The target is a DUF1492 domain-containing protein from Lactobacillales: MTPKEYLKQTDAMKKHINSLEVDLEEMRALSCSVSAVRYGEERINSGTKNTEAPFIRSLERIAEMESKIEQAKQGLLNLKLTISELIDTLDDVDERAVLRARYVNGKSWSVIAKQMCYSQSTVHRIHANALKHFPTLN

The starting design is an 89-residue minibinder: SDADDAAEAAYVAELPEIRARYGEDPNSNIRFNIRVFKSALDTYRFLKANYDAMPPGSEGAQRLKPILAKHLEGAKSRLEDFEAAVRSQ

A model of the two together, with the target as the first chain:
Amino acid sequence: MTPKEYLKQTDAMKKHINSLEVDLEEMRALSCSVSAVRYGEERINSGTKNTEAPFIRSLERIAEMESKIEQAKQGLLNLKLTISELIDTLDDVDERAVLRARYVNGKSWSVIAKQMCYSQSTVHRIHANALKHFPTLN
Amino acid sequence: SDADDAAEAAYVAELPEIRARYGEDPNSNIRFNIRVFKSALDTYRFLKANYDAMPPGSEGAQRLKPILAKHLEGAKSRLEDFEAAVRSQ
């Protein structure tokens, strides 16, 4: 695995978390539709345990999805901590700053260039050099 | 990437109070923690509203009560994570 492929894993994990959050939002919307049917129609009173079970299960699945999202977020935070430690092994101050800004803090190349008072061309050169010096993985 | 920034901006737009305060923060960890906290808070609020609408002592209320407590603690933890991220700047 190349240093660039390793560092870009933060982007992939963010995208995964985003997709889970979209799924959760959809599950909540569906559960609201079920809730309105069950509790808004109390004039039809029959075996209440059977009519509540699917709704209660939908709420439990929503809770389970949030727990899954939390685990994925913890994984991302752990990855960022490891990346931060690996970045700190680099000798060059500018190389550390570029990698941290890009892969730990998720800044765009234009923002990095502005904050460091460099051209984007200079930032990309520093980035290329930083990848060459990045610790070997495995 | 610009695509990741656009996705986070759309998420933050659903939380105007936090967006007004932190929505343009260049530190992506701040933006990420805002999104994480809002998700946990929205889930807690959703479960709370359904719990409060249930008859007291019902089977549904009894099953949701421990789940609700867990998610309240989760939302508090995400708020603490956000506050820690702000302090680390």

The site is a helical surface mixing hydrophobic and charged side chains, which the binder meets with its second and third helices. At one end, binder Phe46, Leu47 and Leu64 gather around target Leu59. In the middle, binder Ser39, Thr43, His71 and Arg78 face the target's acidic Glu66 and Glu70. At the other end, binder Phe32 rests against target Ile17, Lys73 and Leu76. All structures and outcomes here come from computational assessment of the interface, not from experiments.

The first mutant, G60H, comes out behind the starting design in the prediction. Binder Gly60, in helix 3, just grazes target Glu52 and Ile56. With histidine there is no reliable binding pose, perhaps because the ring needs more room than this spot offers.

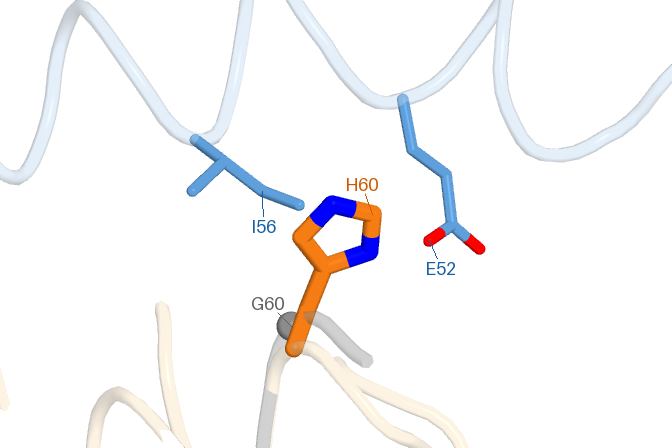
G60H near target Glu52 and Ile56, overlaid on the earlier pose, with the old residue gray, the new one orange and target residues blue. The close-ups each come from a single predicted structure, whose polar contacts are dashed; the text counts only contacts that most of the models share.

N29K underperforms the parent sequence, meaning the best design so far, in silico. Binder Asn29, in helix 2, hydrogen-bonds to target Lys80. Lysine would put one positive charge beside another, which may explain why the mutant's placement is uncertain.

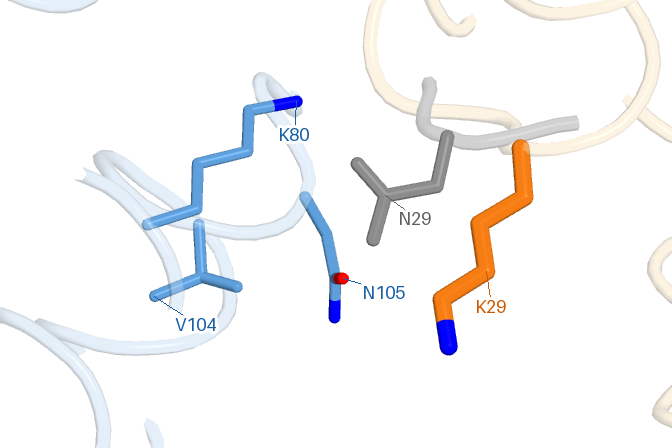
N29K on the earlier pose, with target Lys80, Val104 and Asn105.

E59D also falls behind in the prediction. Binder Glu59, in helix 3, has no lasting target contact, yet shortening it leaves the pose in doubt. The contacts don't explain this.

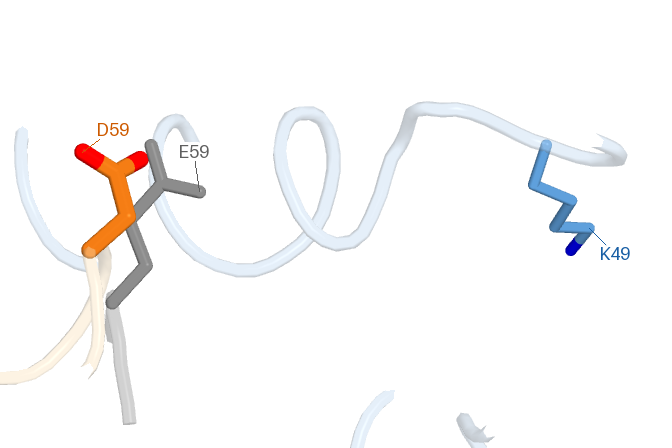
E59D with target Lys49.

Together, D4Q, L47V and E59F come out about level with the parent sequence, which stays. The pose is different, but binder Val47 lies against target Leu59 as leucine did. Binder position 4 still has no steady contact, and Phe59 only brushes target Glu52.

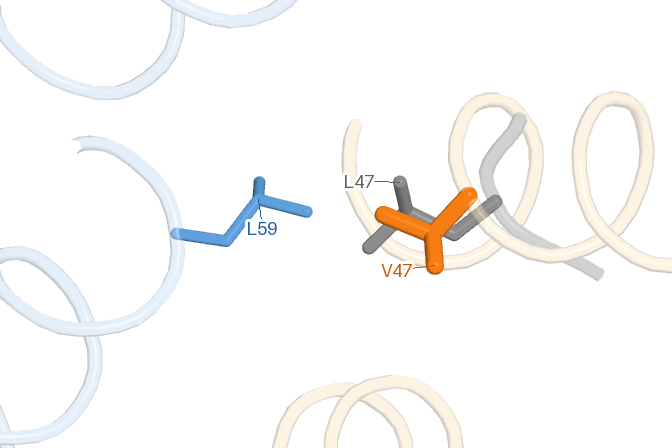
L47V beside target Leu59, with the old binder overlaid on the new pose.

The mutant combining V36Q, M54H and R63Y underperforms in silico. In the parent sequence, Val36 leans on target Lys73, loop residue Met54 skims the target, and Arg63 touches target Ile56 while forming a salt bridge with Glu60. No dependable pose emerges. Losing the bridge could contribute, but the edits can't be separated.

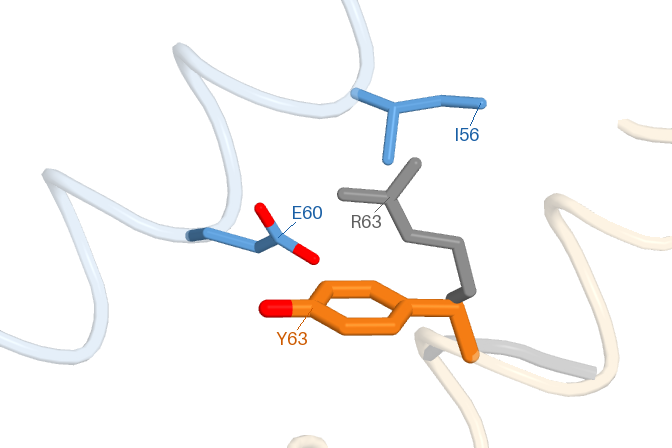
R63Y on the earlier pose, with target Ile56 and Glu60.

With F46R, the design comes out behind in the prediction. Binder Phe46, in helix 2, nestles among target Arg28, Ser31, Leu59 and Ile62. The mutant has no clear placement, plausibly because a positive charge suits neither the hydrophobic neighbors nor the target's arginine.

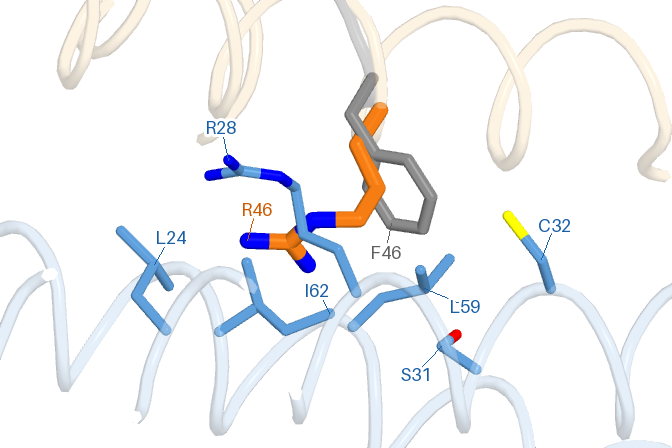
F46R on the earlier pose, with target residues including Arg28, Ser31, Leu59 and Ile62.

A40I makes little difference in silico and is not kept. Binder Ala40, in helix 2, scarcely reaches target Glu66, whereas isoleucine sits against Glu70. There seems to be room, but little reward for placing hydrocarbon beside this acid.

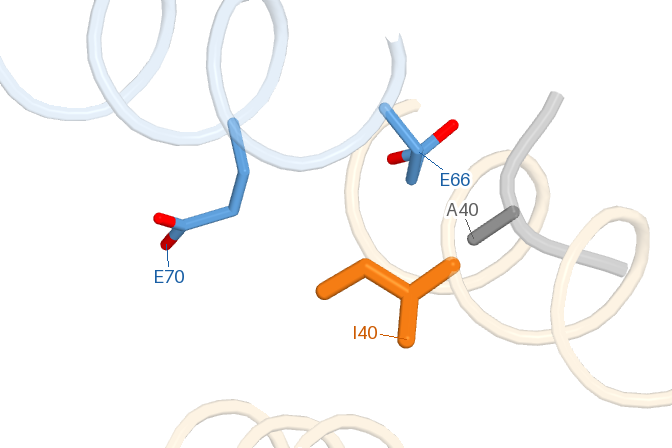
A40I with target Glu66 and Glu70.

F32Y lands far behind in the prediction. Binder Phe32, in helix 2, fits against target Ile17, Lys73 and Leu76, and adding just a hydroxyl leaves no trustworthy pose. That group may be crowded, or buried without a hydrogen-bond partner.

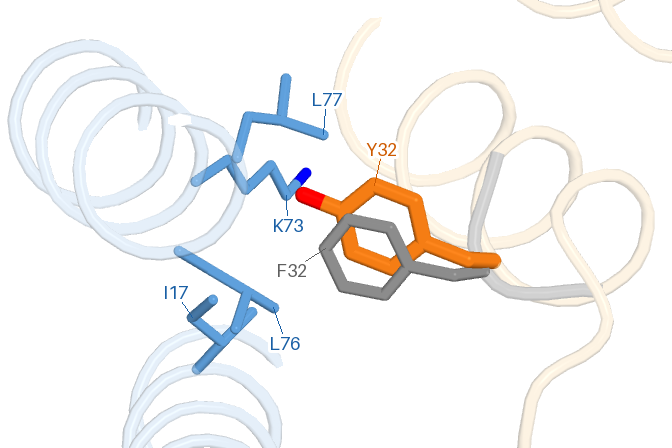
F32Y on the earlier pose, with target Ile17, Lys73, Leu76 and Leu77.

H71R outperforms the parent sequence in silico and is carried forward. At this helix 3 position, arginine preserves histidine's packing against target Ala63 and Glu66, adding a hydrogen bond to Ser67 and a salt bridge with Glu70. Its reach and dependable positive charge likely suit the acidic middle of the site.

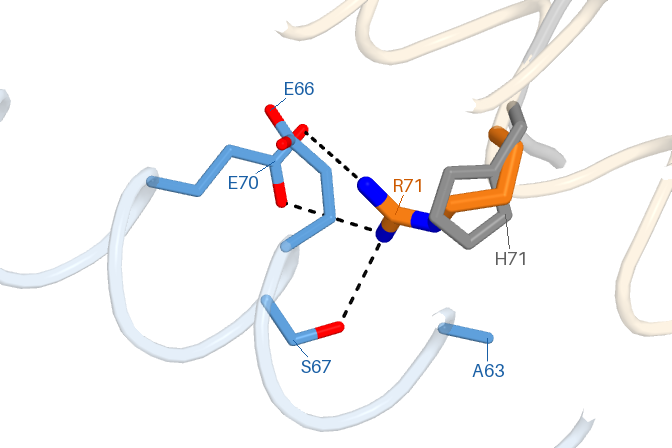
H71R with target Ala63, Glu66, Ser67 and Glu70.

Next, V36I comes out ahead in the prediction and joins the parent sequence. Binder Val36 rested on target Lys73; isoleucine instead meets target Ile17 and makes a backbone hydrogen bond with Glu21. The extra carbon may fill the space better, apparently outweighing the loss of binder Ser39's hydrogen bond to target Glu66.

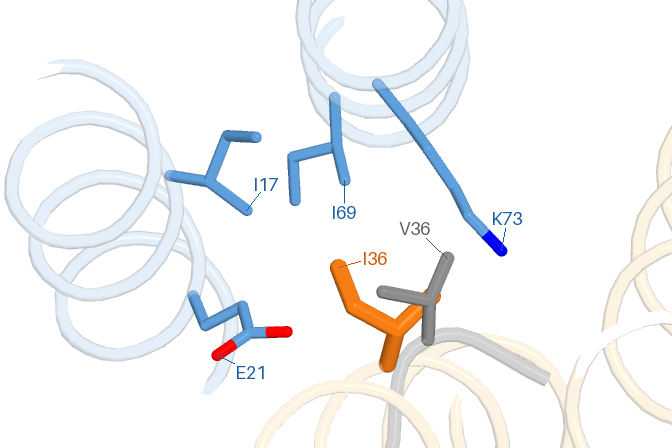
V36I with target Ile17, Glu21, Ile69 and Lys73.

Combining N33D, M54V and R71H gives a mutant that underperforms by a wide margin in silico. Binder Asp33 gains a salt bridge with target Lys73, and binder Arg35 one with target Glu21. However, binder Val54 hardly reaches target Ile56, where methionine packed, and His71 gives up the bridge to target Glu70. The earlier H71R result makes that reversal a likely contributor. New salt bridges alone don't guarantee an improvement.

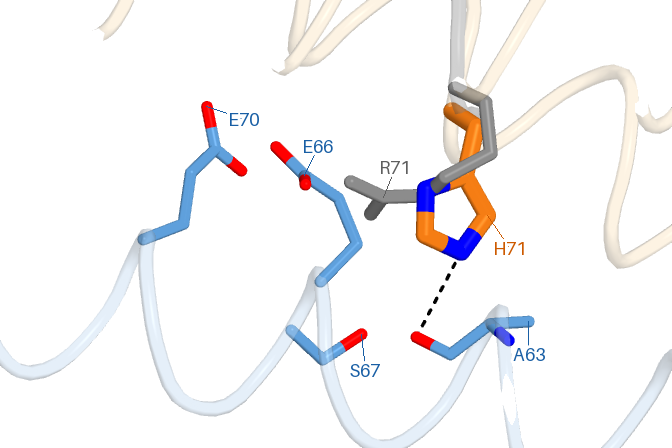
R71H with target Ala63, Glu66, Ser67 and Glu70.

The prediction puts R63M far behind the parent sequence. Methionine could mimic the way binder Arg63, in helix 3, lies against target Ile56, but cannot form its salt bridge with Glu60. The pose becomes uncertain, as in the mutant containing R63Y, suggesting that the charge matters.

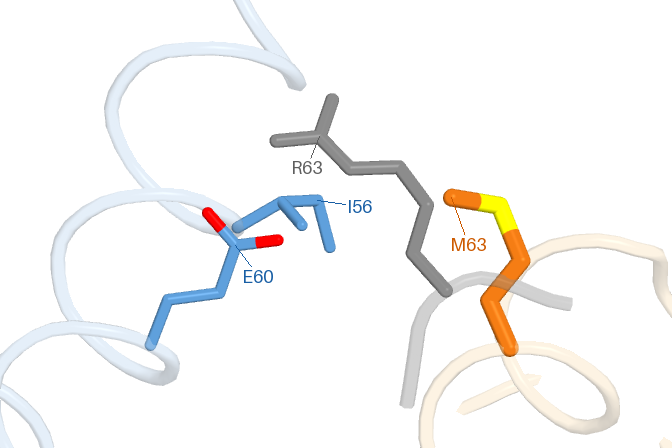
R63M on the earlier pose, with target Ile56 and Glu60.

L47F underperforms heavily in silico. Binder Leu47, in helix 2, sits against target Leu59, and phenylalanine yields no convincing pose. Since valine was tolerated alongside other edits, the ring's bulk or shape is the likely problem.

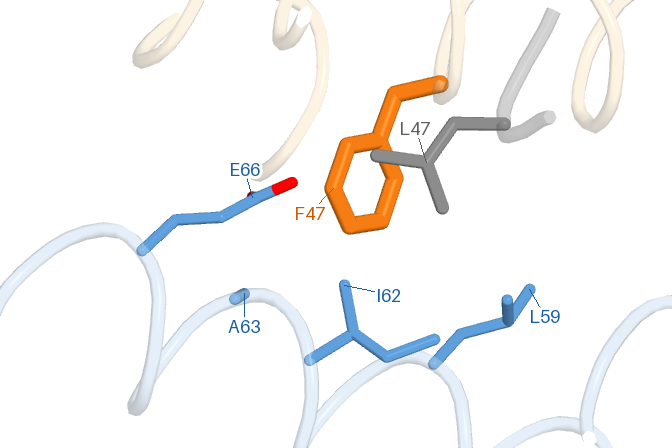
L47F with target Leu59, Ile62, Ala63 and Glu66.

I67G comes out far behind in the prediction. Binder Ile67 only skims target Glu60 and Ala63, so its contacts hardly explain the unresolved pose. Glycine may destabilize helix 3 or remove support for neighboring side chains.

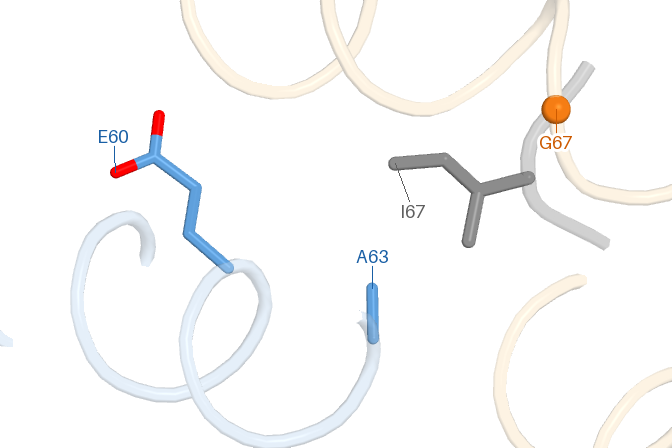
I67G with target Glu60 and Ala63.

R78Q outperforms the parent sequence in silico and is kept. This helix 3 position trades a salt bridge with target Glu70 for a hydrogen bond to Lys73. Meanwhile, binder Arg35 pairs with target Glu21, and binder Ile36 moves from target Ile17 to Lys73. With binder Arg71 already serving the acidic patch, a neutral amide may be a better neighbor for the target's lysine.

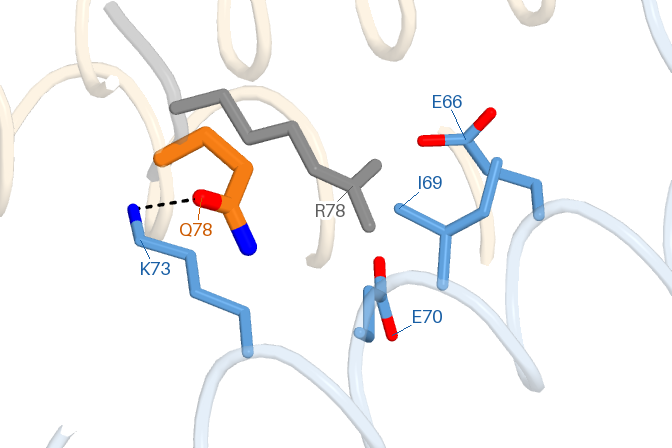
R78Q with target Glu66, Ile69, Glu70 and Lys73.

Y11L, S39F and A85L together come out ahead in the prediction, and all are kept. Binder Ser39, in helix 2, had regained its hydrogen bond to target Glu66; phenylalanine instead spreads across target Leu24, Glu66, Ile69, Glu70 and Lys73. Binder Leu85, in helix 3, reaches target Leu81 where alanine had no steady contact, while binder position 11 stays out of the interface. The pose shifts: binder Ser28 gains a hydrogen bond to target Asn105, and binder Asn29 swaps its hydrogen bond to target Lys80 for packing against Lys80 and Leu81. Burying more nonpolar surface probably helps, though no single edit can take the credit.

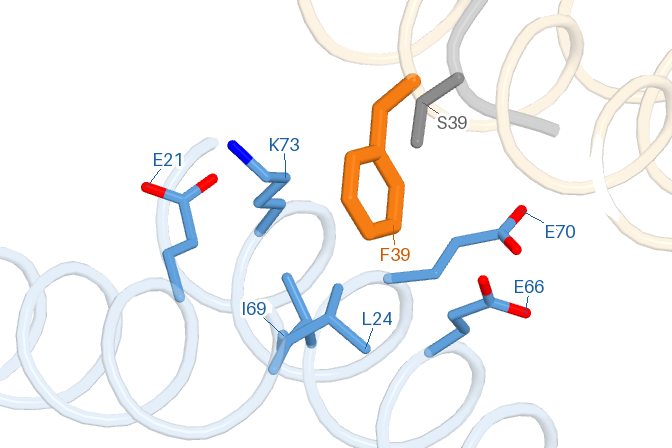
S39F with target Glu21, Leu24, Glu66, Ile69, Glu70 and Lys73, with the old binder overlaid on the new pose.

The best design carries Y11L, V36I, S39F, H71R, R78Q and A85L. It finishes far ahead of the start in the prediction, with a confidently modelled interface.

Its sequence is: SDADDAAEAALVAELPEIRARYGEDPNSNIRFNIRIFKFALDTYRFLKANYDAMPPGSEGAQRLKPILAKRLEGAKSQLEDFEALVRSQ

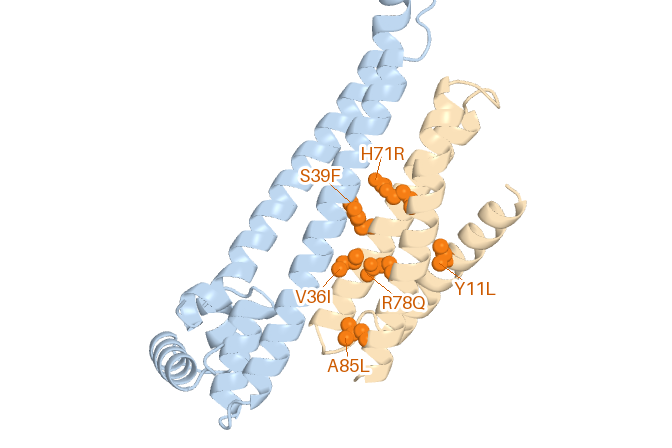
The final complex, with the target pale blue, the binder pale orange and side chains that differ from the start as orange spheres.

For this target, the predictions favor a long, largely hydrophobic stripe on the binder. Phe32 and Ile36 cover the area around target Lys73 and Leu77, Phe39 lies over target Leu24 and Ile69, and Phe46 meets target Leu59 and Ile62. Binder Leu85 extends the coverage to target Leu81, though it and Phe39 were only tested as part of the same mutant.

Beside that stripe, they favor polar side chains matched to the local charge: arginines at binder positions 63 and 71, which end up paired with target Glu60 and Glu66, and neutral amides at 29 and 78, which end up hydrogen-bonded to target Ser84 and Gln74. On the binder, they disfavor lysine at 29, arginine at 46, a hydroxyl on Phe32, bulky rings at 47 or 60, aspartate at 59, glycine at 67 and removing the charge from Arg63.